# Design review: a minibinder against a Xanthomonadales HIT domain protein

A phenylalanine at the end of a helix is the landmark of this site on a HIT domain-containing protein from a Xanthomonadales bacterium. Around it lie a second helix and loops bearing both charged and nonpolar side chains.

Target sequence: MTTITINPKLKADTFELGQLNGQTLLLMKNSLVPWFIVLPNTHETELFKLDKSERAKLDKNIDLLSGFLVNHFKTEKLNIATIGNIVSQMHVHIIGRCVDDPFWPGVVWGQAKKTEYKKEEVERMIQLLSHEFTNHFCKALL

Starting minibinder, 63 residues: GDRLRLTLRGDELTVFDEDDNEADISRVSIYRDPDRDPNTAIVTFRVTEDGQSVPRIMEVRIQ

Computed backbone of the complex, before any changes:
């Protein structure tokens, strides 16, 4: 049984929303774009070493979150990436992009522009996720 | 500065800023769950604040 601890930098930069199909779901604190991070339940740091069962859960979660972003944020383009140069813990970004978001057409990393979620907005995000993914999403305890 | 007033009539969302001017919004999604709360909806939209498009997630009373 694999138990993971969220890397301190990821923990500092995100809200922990809960678990989606047994994988940790985080929300980046910069609210200018809806920006999820998924942590597979693994100590592996590279995707090609991820066991097939955990990889299947990750693939499903990427699809679920992509659909959620299109449905609830009218996302025009998904950005999906894993970049381990600073944080080596396996983590996958799923980001909803639109031509009018403040970073378009650039990438979201390395940007100075930011806004913050209100507490109520994070709570409403959790409500939307819980309804959309009944039986698949378990919200985090405060 | 971050108080918005929302009205929802049918599927039409209108948003007013704190000076009661109609705000420019886009990418509106309206989520209703009448089994949970028939009188409110969660709405997601983008609004221009200080020259910057910002997503918001708010509750609104159904008119």
């Amino acid at each position: 049984m694999t138990t993971i601890t969220i890397n301190p930098k990821l923990k500092a930069d995100t809200f922990e929303l809960g678990q989606l199909n047994g994988q940790t779901l985080l929300l980046m604190k910069n609210s200018l774009v809806p920006w999820f991070i998924v942590l597979p339940n693994t100590h592996e740091t590279e995707l090609f070493k991820l066991d097939k069962s955990e990889r299947a859960k990750l693939d499903k979660n990427i699809d679920l979150l992509s659909g959620f972003l299109v449905n609830h944020f009218k996302t025009e383009k998904l950005n999906i990436a894993t970049i381990g140069n600073i944080v080596s813990q396996m983590h996958v970004h799923i980001i909803g992009r639109c031509v009018d978001d403040p970073f378009w057409p650039g990438v979201v990393w390395g940007q100075a522009k930011k806004t913050e979620y209100k507490k109520e907005e994070v709570e409403r995000m959790i409500q939307l996720l819980s309804h959309e993914f009944t039986n698949h999403f378990c919200k985090a305890l405060l | 500065g971050d108080r918005l007033r929302l009205t929802l009539r049918g599927d039409e969302l209108t948003v007013f800023d704190e000076d009661d001017n109609e705000a420019d919004i886009s990418r509106v999604s309206i989520y209703r769950d009448p089994d949970r709360d028939p009188n409110t909806a969660i709405v997601t939209f983008r609004v221009t604040e200080d020259g910057q498009s910002v997503p918001r997630i708010m509750e609104v009373r159904i008119q």

All structures here are computed, and each verdict reflects a predicted interface rather than a measured affinity. Every candidate is made from, and compared with, the baseline, meaning the best design so far. Mutations always refer to the binder.

## p.Val28Tyr and p.Ser29Leu

Binder Val28, in a loop, grazes target Lys74. Ser29, on strand 3, rests against target His72 and hydrogen-bonds to the backbone of Asn71. Per the model, binding after these mutations falls far below the baseline.

Tyr28 still only grazes Lys74, while Leu29 meets His72 and Lys74 but cannot make the hydrogen bond. The binder's Asp2 salt bridge and Ser26 hydrogen bond also go, although Ser53 gains a bond to target Asp100. Added bulk may displace the loop, but the mutations' effects cannot be separated.

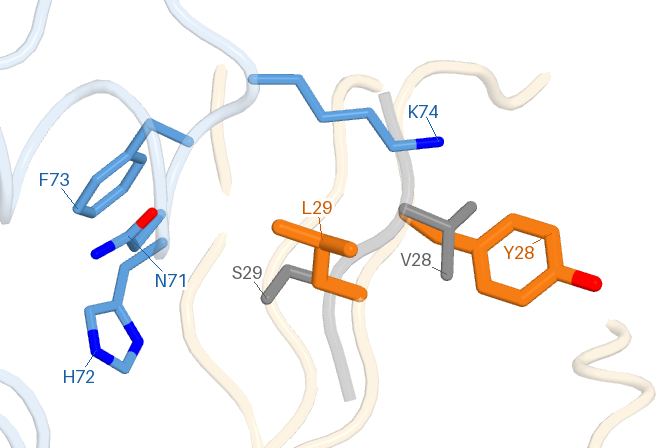
Close-up of p.Ser29Leu and p.Val28Tyr by target Asn71, His72, Phe73 and Lys74, with old side chains gray, new ones orange and target residues blue. In every panel, a dashed line is a polar contact in that particular model; only those that persist from model to model count as bonds in the text.

## p.Val54Leu and p.Ile57Glu

Both positions lie on binder strand 5. Val54 brushes target Leu32 and Thr115. Ile57 nestles among target Phe73, Glu121, Arg124 and Met125, and its backbone hydrogen-bonds to Glu121 and Arg124. With these mutations in place, the target is predicted to be engaged far worse than by the baseline.

No reliable binding arrangement emerges. A carboxylate beside Phe73 and Met125 is a plausible cause, though Leu54 may contribute.

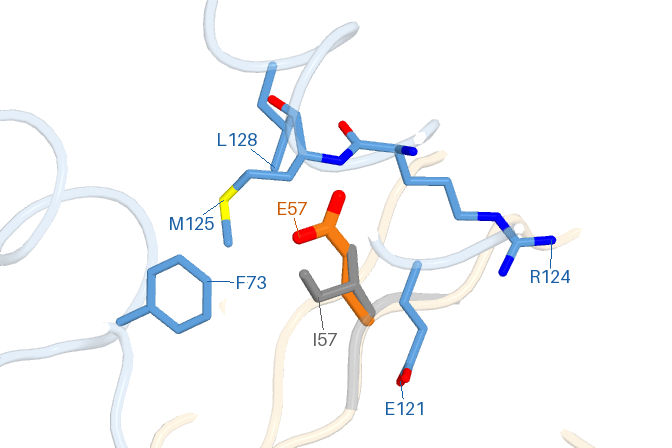
p.Ile57Glu, overlaid on the baseline pose, with target Phe73, Glu121, Arg124, Met125 and Leu128.

## p.Arg27Asn

Binder Arg27 reaches from a loop across target Lys74, Glu76 and Cys98, forming salt bridges with Glu76 and Asp100. Put simply, the mutation is expected to make this binder stick less tightly.

Asn27 keeps to Lys74, hydrogen-bonding to its backbone. The salt bridges vanish, and binder Ser26 and Arg46 lose hydrogen bonds as neighboring contacts shift. Which of these changes matters is unclear.

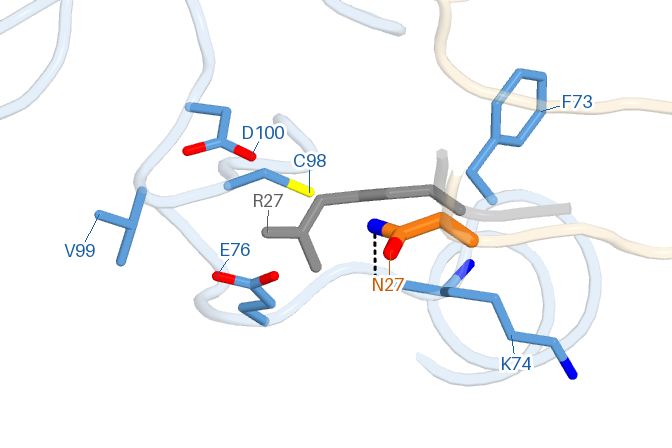
p.Arg27Asn with target Lys74, Glu76, Cys98 and Asp100.

## p.Asp2Asn and p.Ile57Phe

Binder Asp2, in a loop, forms a salt bridge with target Lys118, and Ile57 occupies the hollow by target Phe73 and Met125. Modelled binding after this pair moves sharply downward.

Asn2 has no lasting contact. Phe57 keeps the isoleucine's partners and adds target Tyr117, while binder Gln52 leaves target Pro102. The lost charge pair, an oversized ring, or both could be responsible.

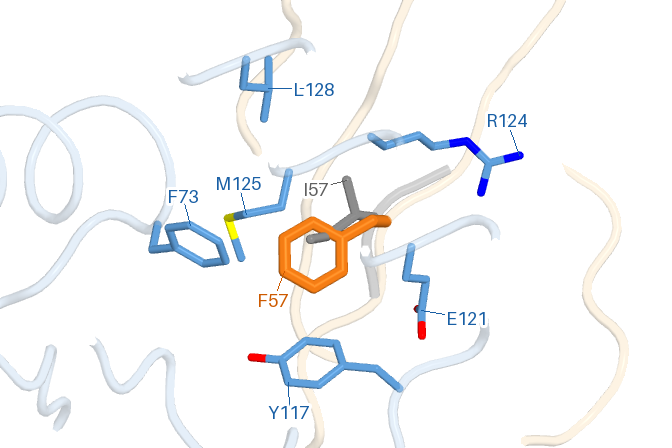
p.Ile57Phe with target Phe73, Tyr117, Glu121, Arg124 and Met125.

## p.Ser29Ala and p.Ile57His

Binder Ser29 bonds to the backbone of target Asn71, and Ile57 lies against target Phe73 and Met125. With both replaced, predicted engagement is much poorer than the baseline's.

The model cannot place this candidate with confidence. Alanine lacks the hydroxyl, and histidine brings a polar ring to a largely nonpolar spot, so either may hurt.

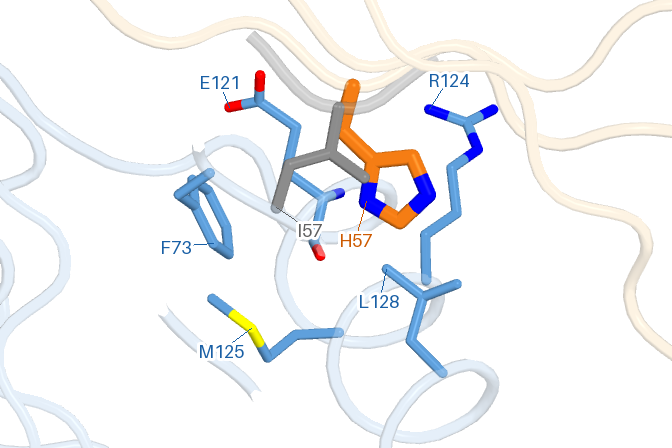
p.Ile57His, overlaid on the baseline pose, with target Phe73, Glu121, Arg124 and Met125.

## p.Ile57Arg and p.Met58Lys

Binder Ile57 contacts target Arg124 as well as Phe73 and Met125, whereas Met58 only skims Arg124. The pair is predicted to make the binder stick far less tightly.

The docking becomes uncertain. Positive charges next to Arg124 may be repelled, and arginine is probably a poor substitute for compact hydrocarbon.

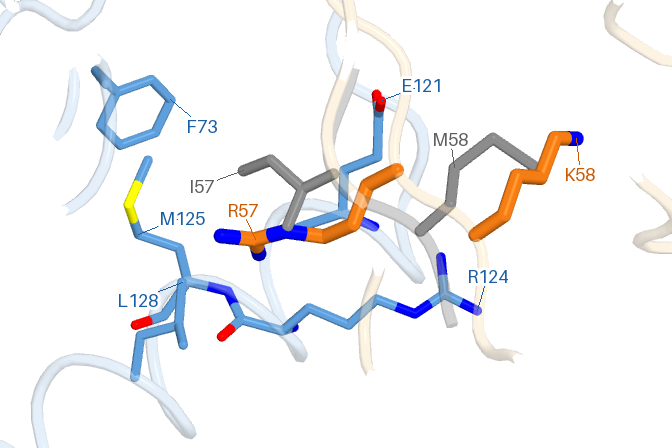
p.Ile57Arg and p.Met58Lys, overlaid on the baseline pose, with target Phe73, Glu121, Arg124 and Met125.

## p.Ile42Tyr and p.Ile57Tyr

Binder Ile42, on strand 4, lies against target Gln127 and Leu128, and Ile57 meets the same helix at Glu121, Arg124 and Met125. Per the model, binding drops steeply from the baseline.

No trustworthy complex results. The large rings may hold the binder's sheet off the helix, though neither is tested alone.

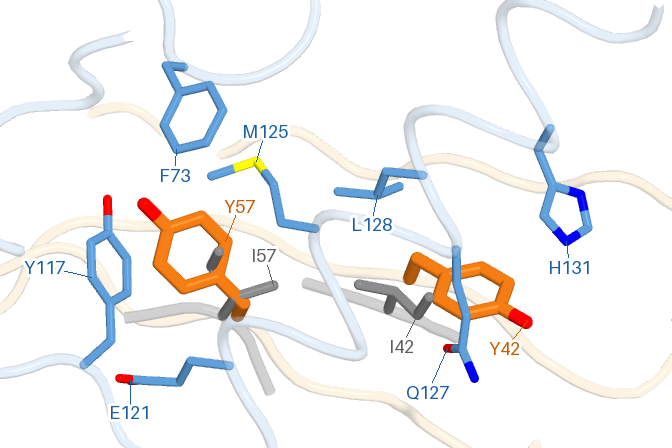
p.Ile57Tyr and p.Ile42Tyr with target Phe73, Tyr117, Met125, Gln127 and Leu128.

## p.Ile42Pro

Binder Ile42 supplies a nonpolar surface for target Gln127 and Leu128. With proline in place, the target is engaged far worse in the prediction.

The model settles on no dependable pose. Proline offers less reach and lacks a backbone NH, so it probably disturbs strand 4 as well as the contact.

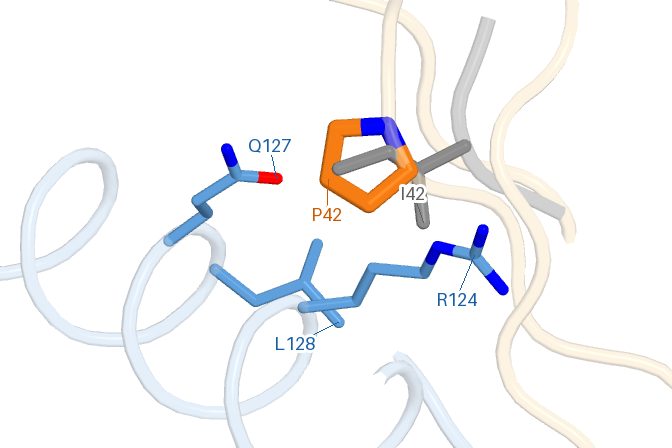
p.Ile42Pro with target Arg124, Gln127 and Leu128.

## p.Gln52Glu and p.Ile57Lys

Binder Gln52, on strand 5, touches target Leu32 and Pro102, and Ile57 sits by target Phe73 and Met125. These mutations are expected to loosen the binder's grip greatly.

The placement is again unresolved. Both introduce charge against nonpolar groups, and every replacement of Ile57 so far accompanies a large decline, which suggests a close fit for isoleucine.

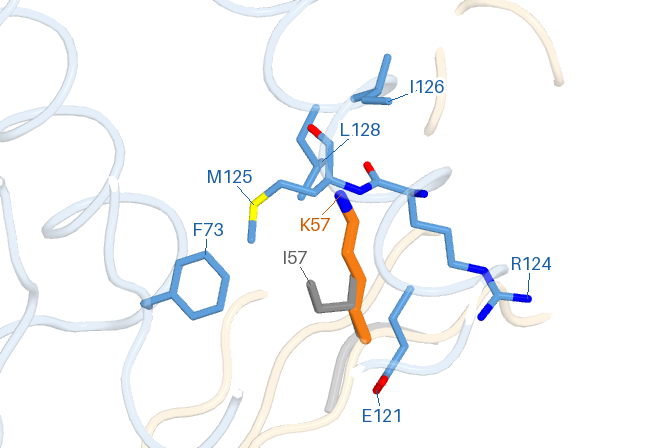
p.Ile57Lys, overlaid on the baseline pose, with target Phe73, Glu121, Arg124 and Met125.

## p.Ile42Asn and p.Met58Tyr

Binder Ile42 spans target Gln127 and Leu128, and Met58 just reaches target Arg124. Computed binding after the pair lands far below the baseline.

Asn42 retains only Leu128, Tyr58 remains peripheral, and binder Ser26 loses its bond to target Asp100. Position 42 may need a strand-friendly aliphatic residue, which would also fit the tyrosine and proline results, but Tyr58 could share the blame.

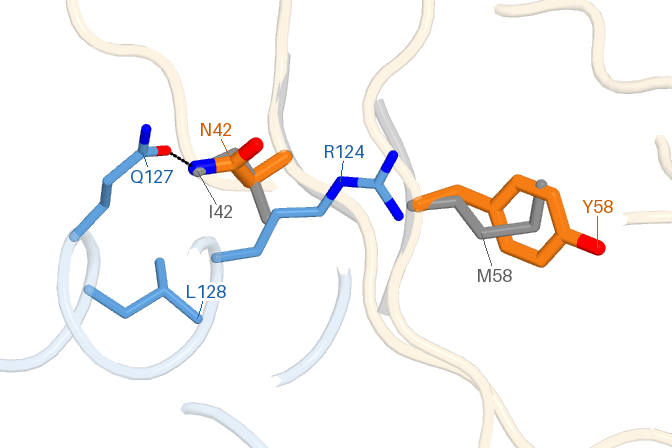
p.Ile42Asn and p.Met58Tyr with target Arg124, Gln127 and Leu128.

## p.Tyr31Phe and p.Thr40Asn

Binder Tyr31, on strand 3, contacts target His72, Leu128 and His131, hydrogen-bonding to the last. Thr40, on strand 4, has no persistent contact. With these mutations in place, the target is predicted to be engaged better, and both join the baseline.

Phe31 keeps Leu128 and His131 but gives up His72 and the hydrogen bond, and Asn40 stays clear of the target. A plain ring may suit the leucine better, or Asn40 may act through the fold. The contacts do not settle it.

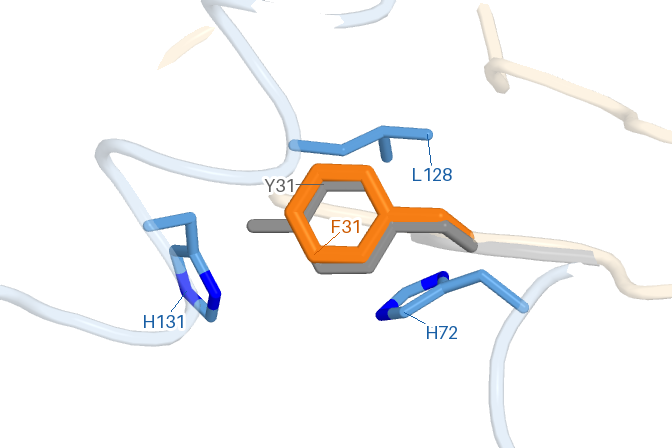
p.Tyr31Phe with target His72, Leu128 and His131.

## p.Arg27Asp

Binder Arg27 still pairs with target Glu76 and Asp100 and lies along Lys74 and Cys98. Put simply, reversing its charge leaves the binder predicted to stick about as before, and the baseline stands.

Asp27 touches Lys74 and sits near the like-charged Glu76. Binder Ser29 and Arg46 lose hydrogen bonds, but Ser53 gains a backbone bond to target Asp100, Val54 reaches Pro102, and Arg46 meets Cys98. These gains may compensate. The salt bridges appear dispensable, so their loss alone does not explain the asparagine result.

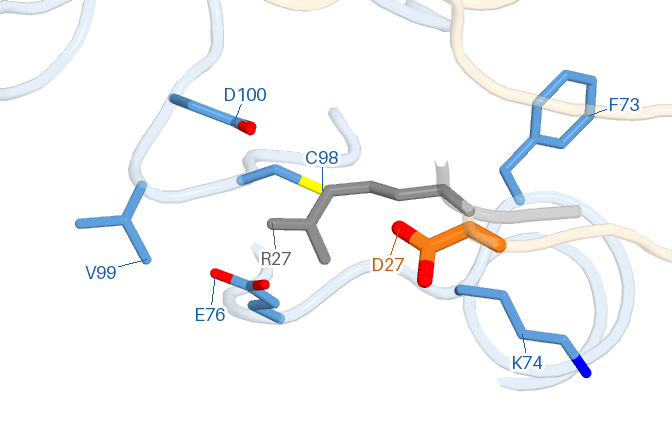
p.Arg27Asp with target Lys74, Glu76, Cys98 and Asp100.

## p.Asp33Glu and p.Ser53Glu

Binder Asp33, in a loop, now only grazes target His131. Ser53, on strand 5, lightly touches target Leu32, Asp100 and Pro102. Per the model, binding after the pair moves far downward.

Glu33 leans on His131, while Glu53 presses against Asp100. Repulsion between these last two carboxylates is a reasonable suspect, though it is not isolated.

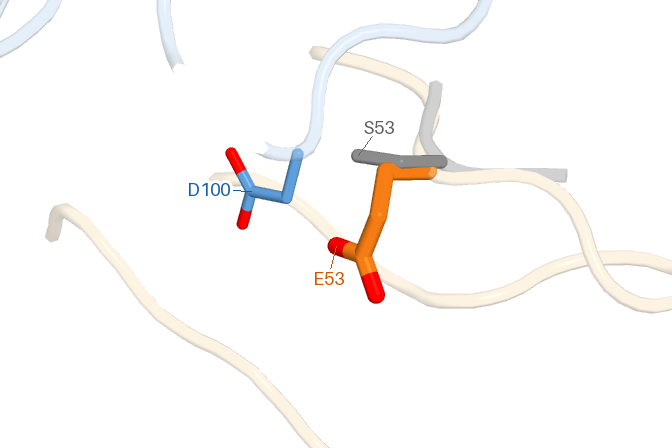
p.Ser53Glu with target Asp100.

## p.Pro55Lys

Binder Pro55, on strand 5, rests on the target loop at Ser31 and Leu32. With lysine in place, the target is engaged about as well as by the baseline in the model, so the mutation is not kept.

Lys55 contacts target Val33, Pro34 and Phe73 and hydrogen-bonds to Tyr117 and the Ser31 backbone. Binder Ser53 also bonds to the backbone of target Asp100. The cost of confining a flexible, charged side chain may cancel these gains.

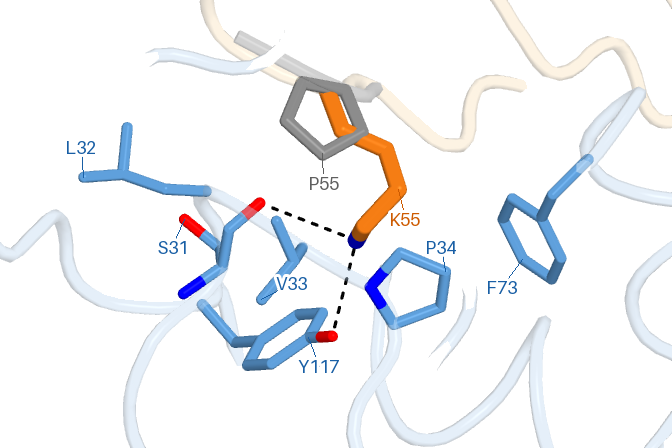
p.Pro55Lys with target Ser31, Val33, Pro34, Phe73 and Tyr117.

## p.Pro55Ile

The same binder proline, against target Ser31 and Leu32, has no backbone NH to donate. Isoleucine is predicted to make the binder stick more tightly, and it enters the baseline.

Ile55 forms a backbone-to-backbone hydrogen bond with target Ser31 and contacts Ser31, Val33, Pro34 and Phe73. Binder Val54 gains target Thr115, while Ser29 loses its bond to Asn71 and Gln52 leaves Pro102. The likely benefit is a freed NH combined with a strand-favoring nonpolar side chain, without lysine's charge.

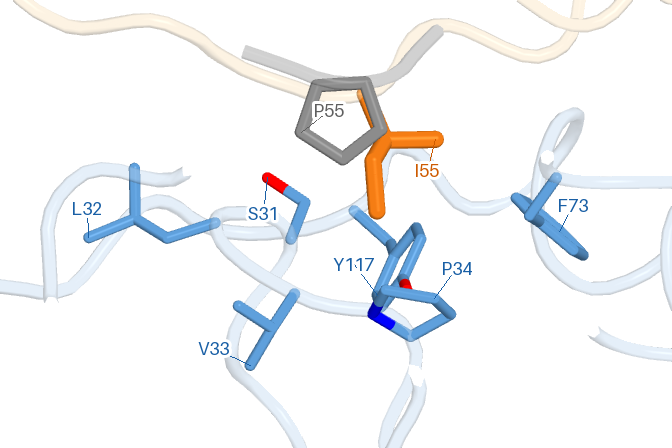
p.Pro55Ile with target Ser31, Leu32, Val33, Pro34 and Phe73.

## p.Arg27Val and p.Phe31Asp

Binder Arg27 bridges to target Glu76 and Asp100, and Phe31 covers target Leu128 and His131. Modelled binding after these mutations moves below the baseline.

Val27 makes no sustained contact. Asp31 touches Leu128 and hydrogen-bonds to His131, and binder Asp33 settles against His131, but Ile57 loses target Phe73. Trading a ring for a charge beside leucine may be costly, though Val27 could matter too.

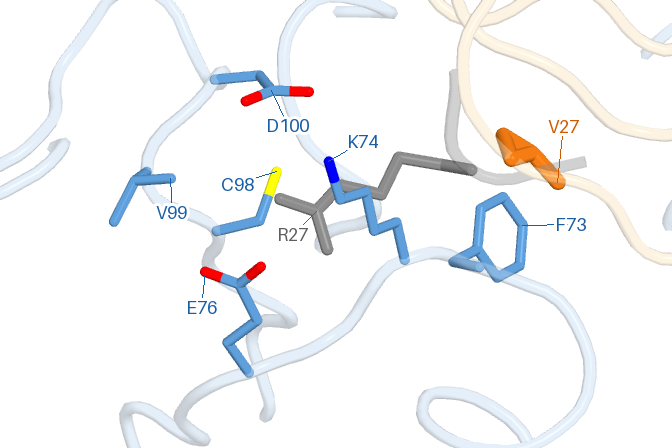
p.Arg27Val with target Lys74, Glu76, Cys98 and Asp100.

## p.Ile55Val

Binder Ile55 bonds to the backbone of target Ser31 and contacts Ser31, Val33, Pro34 and Phe73. With valine in place, predicted engagement roughly matches the baseline, which keeps isoleucine.

Val55 preserves the backbone bond and the Phe73 contact while shedding the rest. This suggests that those features, on a β-branched residue, matter more than broad coverage of the loop.

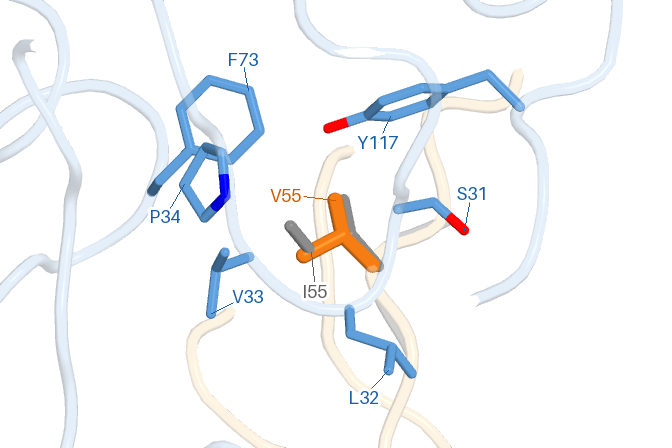
p.Ile55Val with target Ser31, Val33, Pro34 and Phe73.

## p.Val28Leu

Binder Val28 makes only glancing contact with target Lys74. This small mutation is expected to make the binder stick far less tightly.

Leu28 is just as peripheral, so the contacts offer no explanation. Since tyrosine here also accompanies a large decline, valine may help shape the binder's own loop.

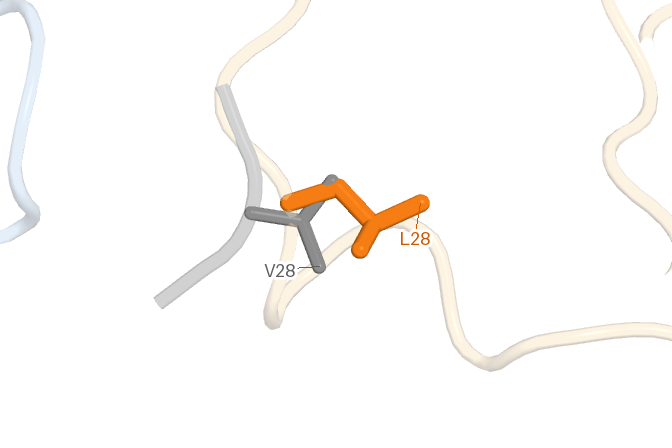
p.Val28Leu, with no target residue near enough to be drawn.

## The resulting design

The best design carries p.Tyr31Phe, p.Thr40Asn and p.Pro55Ile. It is predicted to bind far better than the start, with a confidently modelled interface.

Final sequence: GDRLRLTLRGDELTVFDEDDNEADISRVSIFRDPDRDPNNAIVTFRVTEDGQSVIRIMEVRIQ

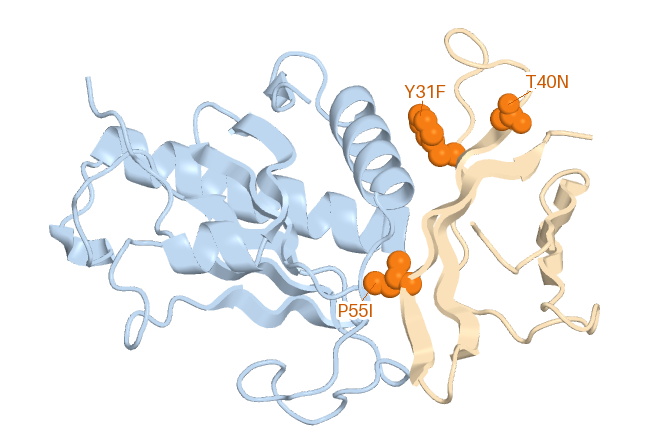
The whole final complex, with the target pale blue, the binder pale orange and side chains that differ from the start as orange spheres.

## What the predictions favor

The predictions favor a compact nonpolar face around target Phe73 and the helix from Glu121 to His131. At binder position 55, isoleucine or valine reaches Phe73 while its backbone bonds to target Ser31. Binder Ile57 fits against Phe73 and Met125, and Ile42 against Leu128. Charged, polar and aromatic replacements at 57 all fare badly, as do tyrosine and asparagine at 42, although always with a second mutation. Proline at 42 is damaging by itself.

Phenylalanine is favored at binder position 31, facing target Leu128 and His131, with Asn40 retained because the two are only tested together. The polar rim is less clear-cut: binder Arg27 pairs with target Glu76 and Asp100, yet aspartate does about as well and asparagine worse. The models argue against enlarging binder Val28 and, more tentatively, against an acid at binder position 53 beside target Asp100. Extra contacts alone do not ensure better predicted binding at this site.